Substitutions in a minibinder against an Rsd/AlgQ family anti-sigma factor

The binder covered a largely helical surface of an Rsd/AlgQ family anti-sigma factor from a gammaproteobacterium, where aromatic and aliphatic side chains lay among charged ones. All structures and binding outcomes here were computed, not measured.

Target sequence: MVRDSGRYNKFKKRYFMVPDISNDRRSTSNPHIDHMLDGRRELLSLYVKLAKIQPENMDSEDQDLMEEFCQALVDYIAAAHFCLYDRIESGRERRKAVAEFAQKIYPHIEESTRISLEFSERYNSGIEQKDHSNFVLHVSKLGEYLTTRIELEDRLIQCLLPSAPKIA

Starting binder, 78 residues: MRRFFFSWRAFLAAVRNHPEPFPPDDLALLRALLDDDDDDEDPEARYQRAYQRLGPRIFRRNFRRGLRFLLRFYERAA

Co-folded model of the target and the binder:
């Protein structure tokens, strides 16, 4: 047994999540989309704090923030892919206009995903001295890509909702 | 029509056919997900179950590695 058995005892699975119901047509928001948007809100709050880190003066609270941000980033991308894009990719979305718009934004979604994974992989364990100047640039680039991704995702979400116009 | 590079089905296929990106200590858990997976179930429910079974740390590690592998795979296919 390579790992600590205490971690094994923590995984009592029955209390982690409440099962979702397929109630997709009775409310103005989709529960899957609501979940994704909650994760987005957390991610953006952490990004603002992350952008203030000075890599040459990083302390243990900054390291905790970095880990929390990278975790939220991965969780957001997973939620978007499994709750939004998987439905379209698997052919379960029958509206051609929605599928065509998803295909149009796909290159931007893919690139922002790649940038996010590279960021998380490089910085999850901290910022090495050789990366101090690069960190600032990578945070800025990530922010640009996340902003564009969010704009495109909001347009896709608008296409996924029932056709009724909503409050502007 | 361009294919999106990532779906739950694609992730499980990567685990099944290309285990190299995944930490060896995690492979037994990932293969158990394959055994319990129901392709007719809603993808969010499958994702939520996987997250619950693996726990957040193991899920994030393997999702990130699987997604990075699939990004490279689709680049070659595109």
């Amino acid at each position: 047994m390579v790992r600590d058995s205490g971690r094994y005892n923590k995984f009592k699975k029955r209390y982690f999540m409440v099962p979702d119901i397929s109630n997709d047509r009775r409310s103005t928001s989709n529960p899957h989309i609501d979940h994704m948007l909650d994760g987005r809100r957390e991610l953006l709050s952490l990004y603002v704090k992350l952008a203030k880190i000075q890599p040459e003066n990083m302390d243990s609270e900054d390291q905790d923030l970095m880990e929390e941000f990278c975790q939220a980033l991965v969780d957001y991308i997973a939620a978007a892919h499994f709750c939004l894009y998987d439905r379209i990719e698997s052919g379960r979305e029958r509206r051609k206009a929605v599928a065509e718009f998803a295909q149009k934004i796909y290159p931007h979604i893919e690139e922002s995903t790649r940038i996010s994974l590279e960021f998380s992989e490089r910085y999850n364990s901290g910022i090495e001295q050789k990366d101090h100047s690069n960190f600032v640039l990578h945070v800025s680039k990530l922010g640009e890509y996340l902003t564009t991704r969010i704009e495109l995702e909001d347009r896709l979400i608008q296409c996924l909702l029932p056709s009724a116009p909503k409050i502007a | 029509m361009r294919r999106f590079f990532f779906s739950w089905r694609a992730f499980l296929a990567a685990v099944r056919n290309h285990p190299e990106p995944f930490p060896p200590d995690d492979l037994a858990l990932l293969r158990a997900l394959l055994d319990d997976d129901d392709d007719d179930e809603d993808p969010e429910a499958r994702y939520q179950r996987a997250y619950q079974r693996l726990g957040p740390r193991i899920f994030r590690r393997n999702f990130r590695r699987g997604l990075r592998f699939l990004l490279r795979f689709y680049e070659r296919a595109a």

Each variant was compared with the parent, meaning the best design up to that point. Substituted residues always belong to the binder.

Lysine in place of Arg3, with arginine in place of Trp8, was predicted to impair binding severely. No reliable pose emerged. Arg3 had only grazed the target, whereas Trp8, in helix 1, lay against target Phe82, so losing that aromatic contact was the likelier cause.

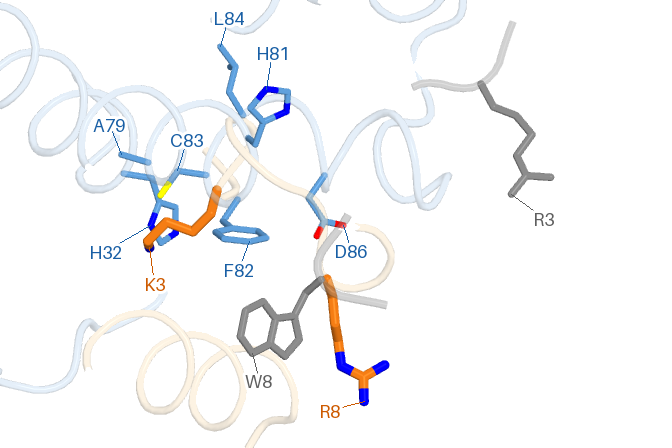
Lys3 and Arg8 overlaid on the parent's pose near target Phe82 and Asp86, with old side chains gray, new ones orange and target residues blue. Each close-up shows one of several predicted models, with close polar atoms joined by dashes; the discussion ignores those that don't recur across predictions.

Modeling suggested that valine in place of Phe5, with histidine in place of Arg60, greatly loosened binding. The complex could not be placed with confidence. Phe5 had touched target His81, Tyr106, Glu110 and Thr113, and Arg60 in helix 4 had formed a salt bridge with target Asp75. Either loss could have mattered.

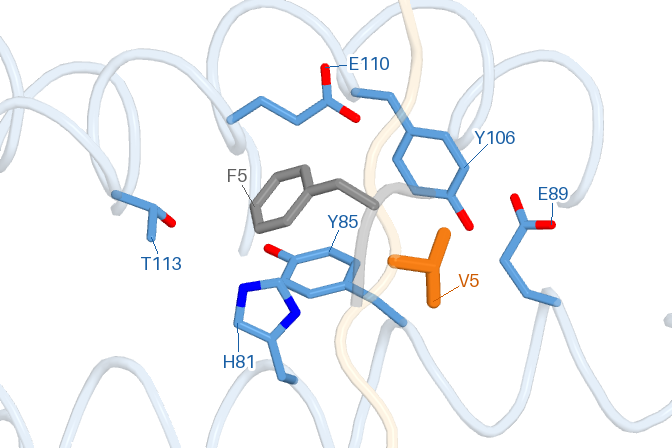
Valine replacing Phe5, with target His81, Tyr106, Glu110 and Thr113.

With leucine in place of Asp25 and phenylalanine in place of Leu71, predicted binding was diminished. The pose was uncertain. Asp25 had no lasting target contact, but Leu71 had rested against target Glu110 and Arg114, where a rigid ring may have fitted poorly.

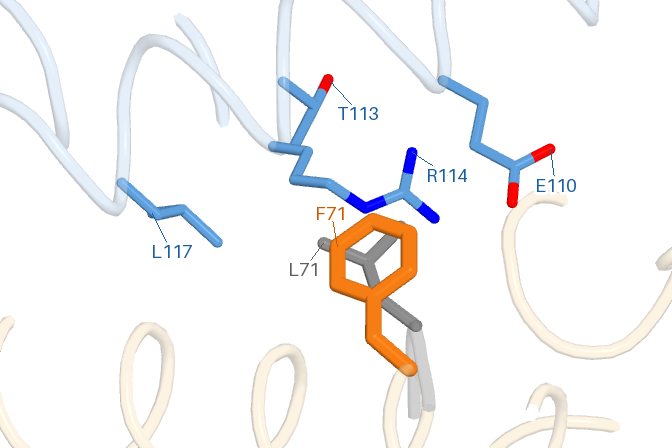
Phenylalanine replacing Leu71, with target Glu110 and Arg114.

Computationally, the binder carrying glutamine in place of Asp42 and lysine in place of Leu54 bound far less favorably than the parent. No dependable pose was found. Loop residue Asp42 had only brushed target Arg92, and Leu54 made no steady contact, so the contacts offered little explanation.

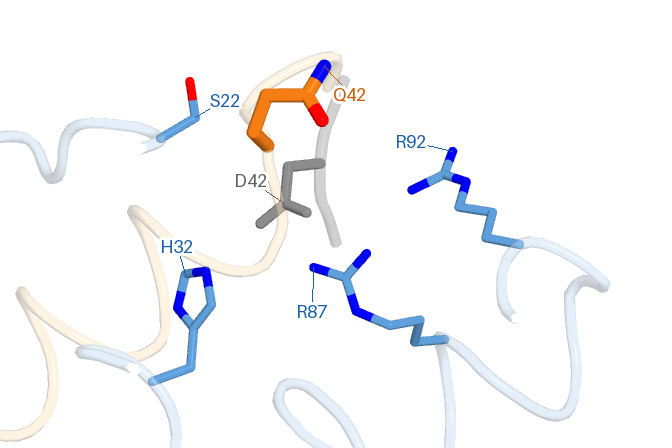
Gln42 overlaid on the parent's pose, with target Arg87 and Arg92.

Introducing isoleucine in place of Ser7 and histidine in place of Pro43 sharply impaired predicted binding. The model settled on no clear pose. Ser7 had sat at the fringe of target Phe82, Asp86 and Glu89. Pro43 had nestled against target Asp86 and Arg92, and its ring may also have helped start helix 3.

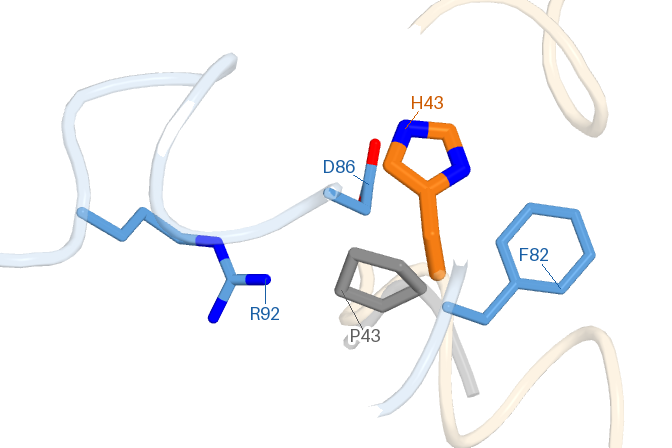
Histidine replacing Pro43, with target Phe82, Asp86 and Arg92.

The modeled complex suggested that valine in place of Phe5, with threonine in place of Ser7, greatly tightened binding. Val5 kept only a faint contact with target Tyr106, but Thr7 settled against target Asp86 and Glu89, perhaps helped by its extra methyl group. Binder Gln48 also gained contacts with target Phe16 and His32. Since valine was acceptable here, His60 became the likelier culprit in the earlier pairing. This variant became the parent.

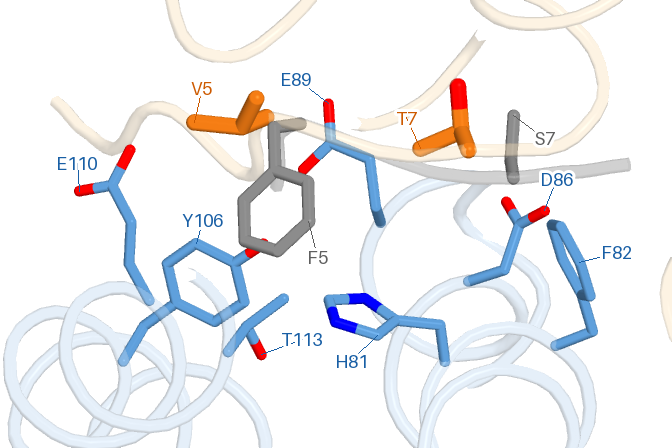
Val5 and Thr7, with target Asp86, Glu89 and Tyr106.

With methionine in place of Phe4, methionine in place of Arg60 and histidine in place of Arg64, predicted binding was greatly diminished. No trustworthy pose remained. Phe4 had lain among target Ile88, Ala102 and Tyr106, and both arginines had leaned on target Val74. Methionine could not reproduce Arg60's salt bridge to target Asp75, though the blame could not be divided.

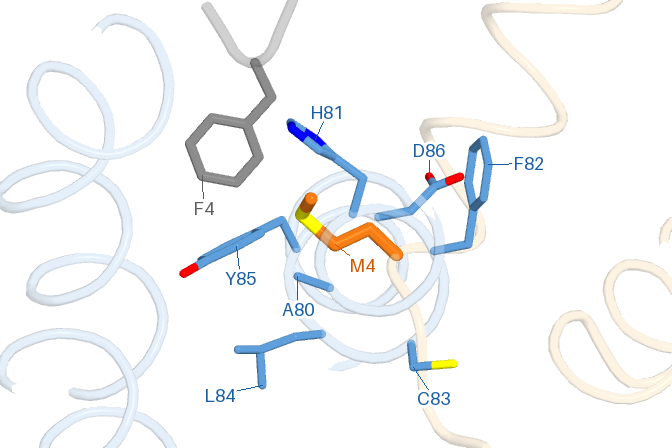
Met4 overlaid on the parent's pose, with target His81, Phe82 and Tyr85.

The binder carrying isoleucine in place of Arg3 and tyrosine in place of Pro43 was computed to bind much less favorably. Its pose was unresolved. Arg3 had hardly reached target Tyr106, so this result again hinted that an aromatic ring suited the spot beside target Asp86 and Arg92 less well than proline.

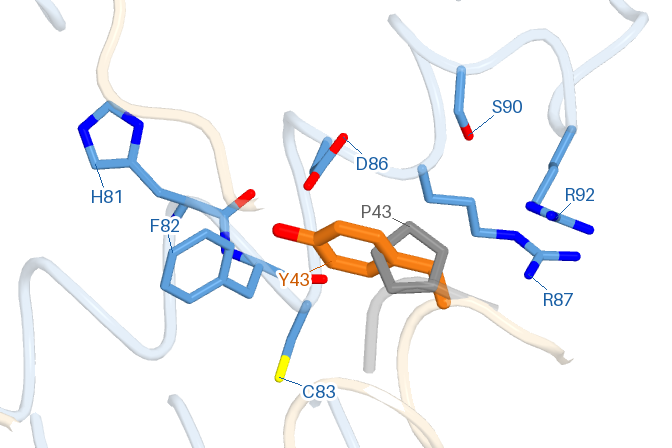
Tyr43 overlaid on the parent's pose, with target Asp86 and Arg92.

Serine in place of Asp42, with glutamate in place of Phe73, was predicted to improve binding. Ser42 gave up the salt bridges that Asp42 had by then formed with target Arg87 and Arg92, and position 73 made no steady contact either way. The gain may have been indirect, as binder Arg3 and Val5 now rested on target Tyr106, and binder Tyr47 on target His35. Both substitutions were carried forward.

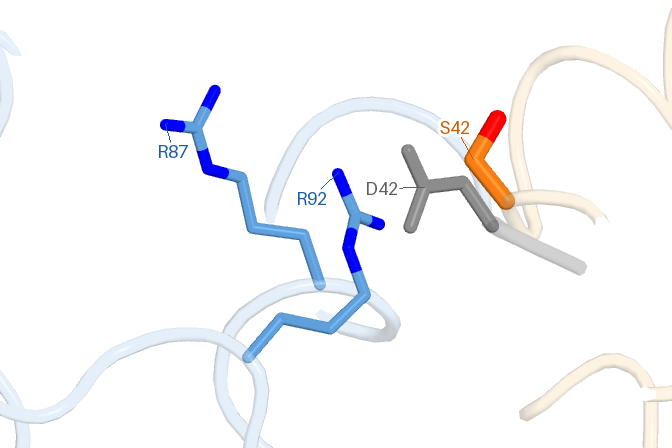
Serine replacing Asp42, with target Arg87 and Arg92.

Modeling indicated that aspartate in place of Asn17, with arginine in place of Tyr51, loosened binding. Position 17 stayed off the interface. Tyr51 in helix 3 had packed against and hydrogen-bonded to target Asp75. Despite its complementary charge, arginine did neither and only skimmed target His35, which probably explained the decline.

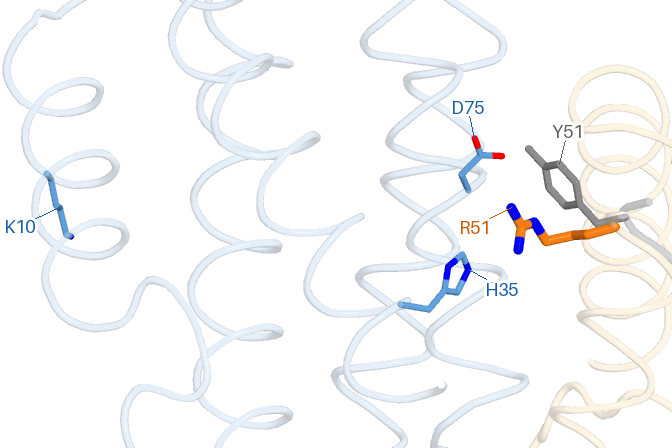
Arginine replacing Tyr51, with target His35 and Asp75.

With proline in place of Arg3, isoleucine in place of Ala10 and alanine in place of Glu44, predicted binding was roughly preserved. Pro3 retained the contacts with target Tyr106 and Pro107, and Ile10 made none. Ala44 stayed against target His32 and Cys83 and added a backbone hydrogen bond with target Phe82, while binder Tyr47 lost its packing on target His35. The parent was kept.

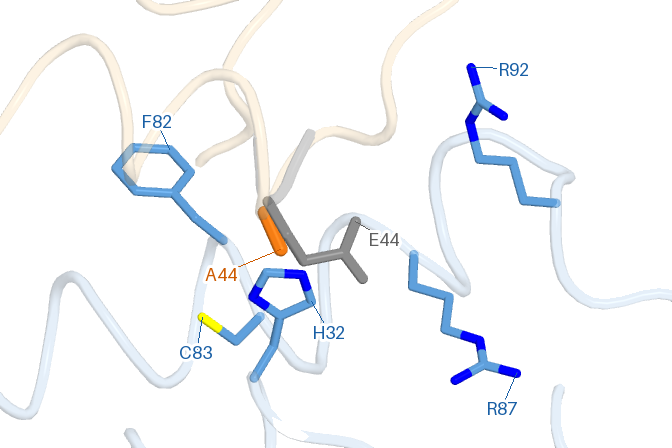
Alanine replacing Glu44, with target His32, Phe82 and Cys83.

Computationally, the binder carrying isoleucine in place of Ala10 and histidine in place of Tyr74 bound far less favorably. Ile10 again stayed clear of the target. Tyr74 had rested on target Glu110, which the shorter histidine scarcely reached. The pose shifted and binder Arg68 left target Leu117, suggesting that tyrosine had helped seat helix 4.

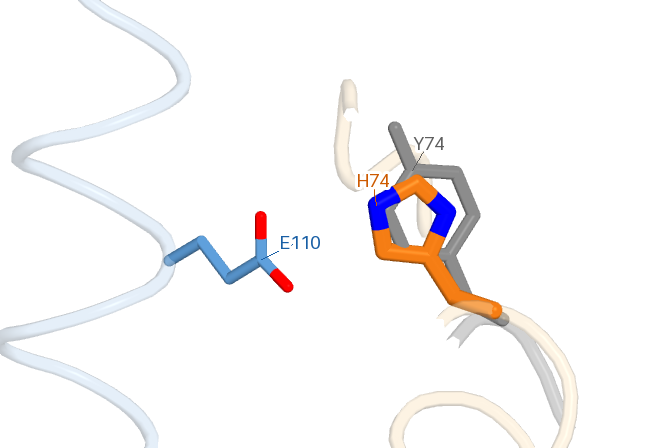
Histidine replacing Tyr74, with target Glu110.

Leucine in place of Phe6, tyrosine in place of Phe63 and glutamate in place of Arg68 together were predicted to impair binding severely. No convincing pose was obtained. Each could have contributed: Phe6 had covered target His81 and Phe82, Tyr63 brought a hydroxyl to a nonpolar patch of target Val74, Ile77, Ala78 and Phe82, and Glu68 reversed the charge that had paired with target Glu121.

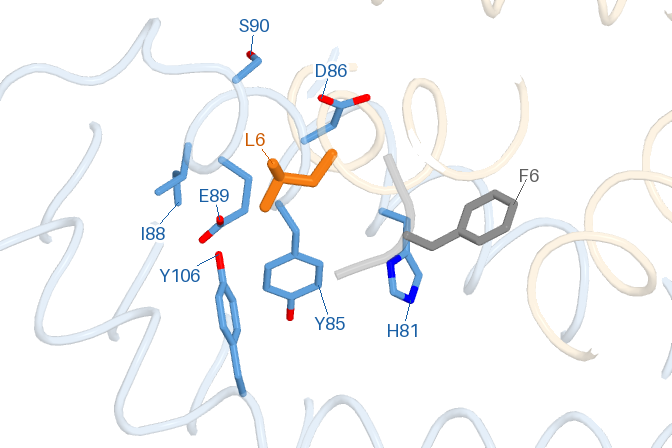
Leu6 overlaid on the parent's pose, with target His81, Tyr85 and Tyr106.

The model suggested that alanine in place of Leu54, with phenylalanine in place of Ile58, markedly loosened binding. Neither position held the target before or after, yet binder Tyr47 lost target His35 and binder Arg64 lost target Leu117. Altered packing between helices 3 and 4 was a possible cause.

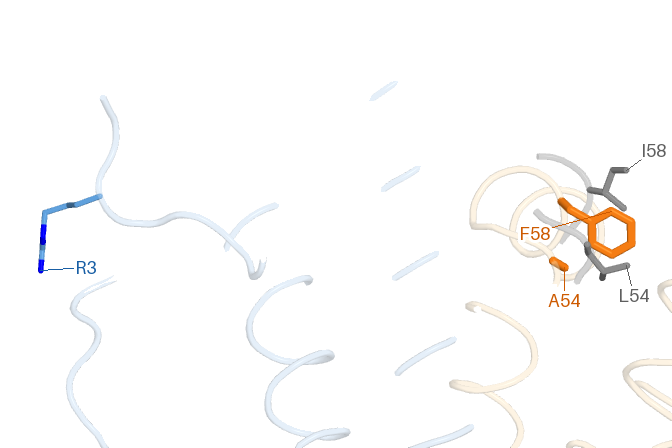
Ala54 and Phe58, with the target's Arg3.

With phenylalanine in place of Thr7 and aspartate in place of Glu75, computed binding was greatly diminished. The pose could not be pinned down. Phenylalanine may have been too large for threonine's place against target Asp86, and the shorter aspartate may have weakened the salt bridge to target Arg114.

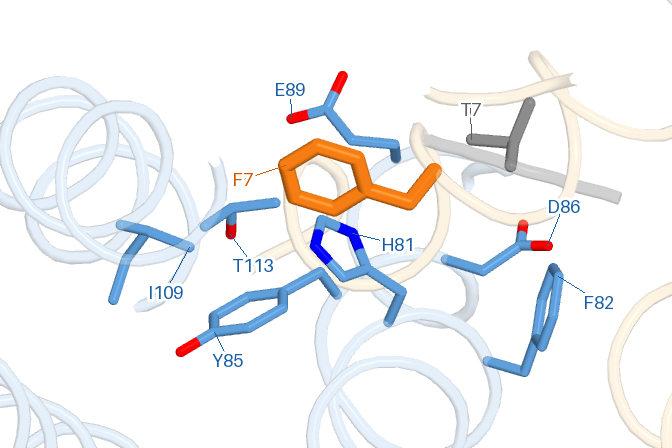
Phe7 overlaid on the parent's pose, with target Phe82, Asp86 and Glu89.

The binder carrying proline in place of Arg3, alanine in place of Glu44 and lysine in place of Arg46 was computed to bind more favorably than the parent. Pro3 and Ala44 made the same contacts as in their previous pairing, and binder Phe4 again gained a backbone hydrogen bond to target Glu110. This time Tyr47 kept its packing on target His35. Lys46 had no steady contact, so the difference could have come from adding it or from retaining Ala10. This became the parent.

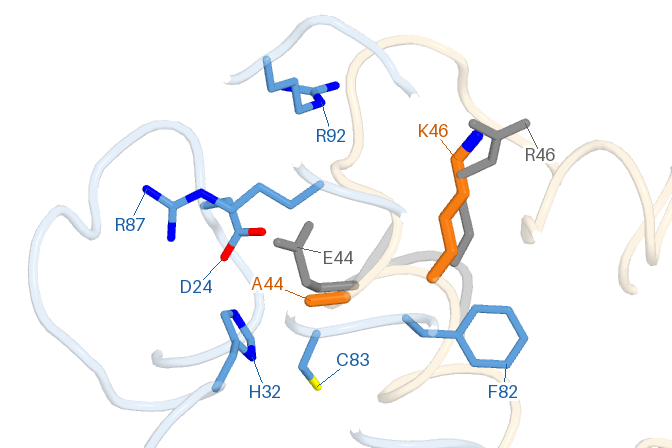
Ala44 and Lys46, with target His32, Phe82 and Cys83.

Introducing valine in place of Tyr47, lysine in place of Arg60 and glutamate in place of Arg64 badly impaired predicted binding. Valine kept target Phe16 and Phe82 but lost Ala78, Ala79, Cys83 and the hydrogen bond to His35. Lys60, although still positive, lost the salt bridge to target Asp75. The pose moved, and new hydrogen bonds from Lys60 and Glu64 to target Ser120 apparently could not compensate.

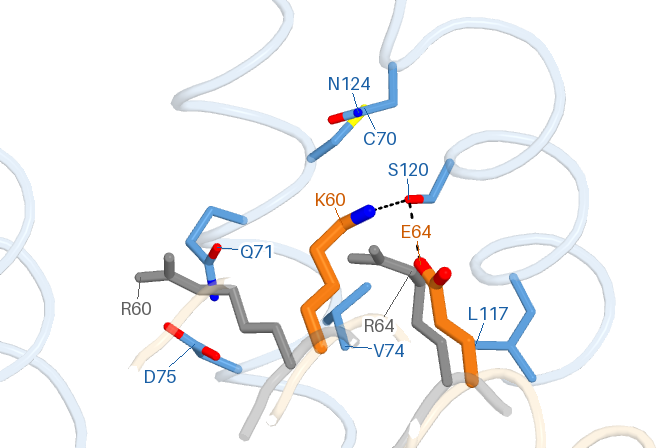
Lys60 and Glu64, with target Val74, Asp75, Leu117 and Ser120.

The modeled complex suggested that isoleucine in place of Ala10, with arginine in place of Glu75, loosened binding. Ile10 remained away from the target. Arg75 formed a salt bridge with target Glu110 but put a positive charge beside target Arg114, the glutamate's former partner. That repulsion may explain why binder Arg64, Arg68 and Tyr74 also lost packing contacts.

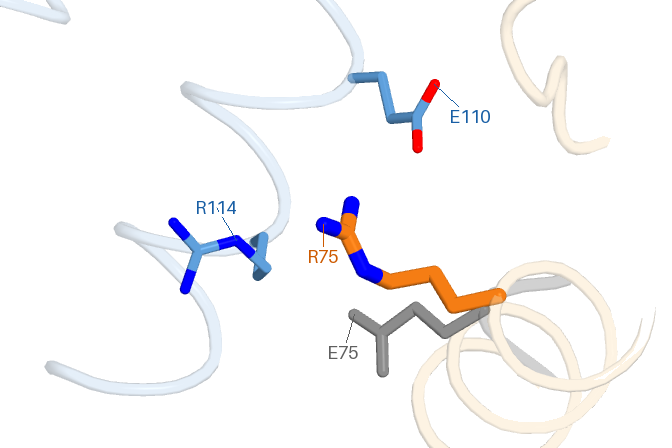
Arginine replacing Glu75, with target Glu110 and Arg114.

The best design overall carried Pro3, Val5, Thr7, Ser42, Ala44, Lys46 and Glu73. It had a confidently modeled interface and was predicted to bind far better than the starting binder.

Final binder: MRPFVFTWRAFLAAVRNHPEPFPPDDLALLRALLDDDDDDESPAAKYQRAYQRLGPRIFRRNFRRGLRFLLREYERAA

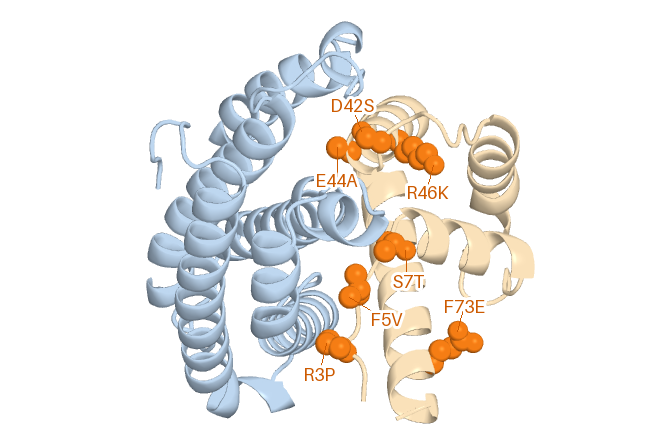
The final complex, with the target pale blue, the binder pale orange and side chains that differ from the start as orange spheres.

The predictions favored aromatic binder side chains at Phe6, Trp8, Tyr47 and Phe63, gathered around target Phe82. They also favored Tyr51 and Arg60 at target Asp75, Tyr74 at target Glu110, Arg68 opposite target Glu121, and Glu75 opposite target Arg114. Compact residues suited the binder's N-terminal loop and the start of helix 3: Pro3 and Val5 by target Tyr106, Thr7 and Pro43 by target Asp86, and Ala44 by target Cys83.

The modeled results argued against large rings at binder positions 7, 43 and 71, reversed charges along the contact face of helix 4, and replacing Arg60 or Leu54, although the latter made no steady target contact. Because every variant combined substitutions, these single-position preferences remained inferences.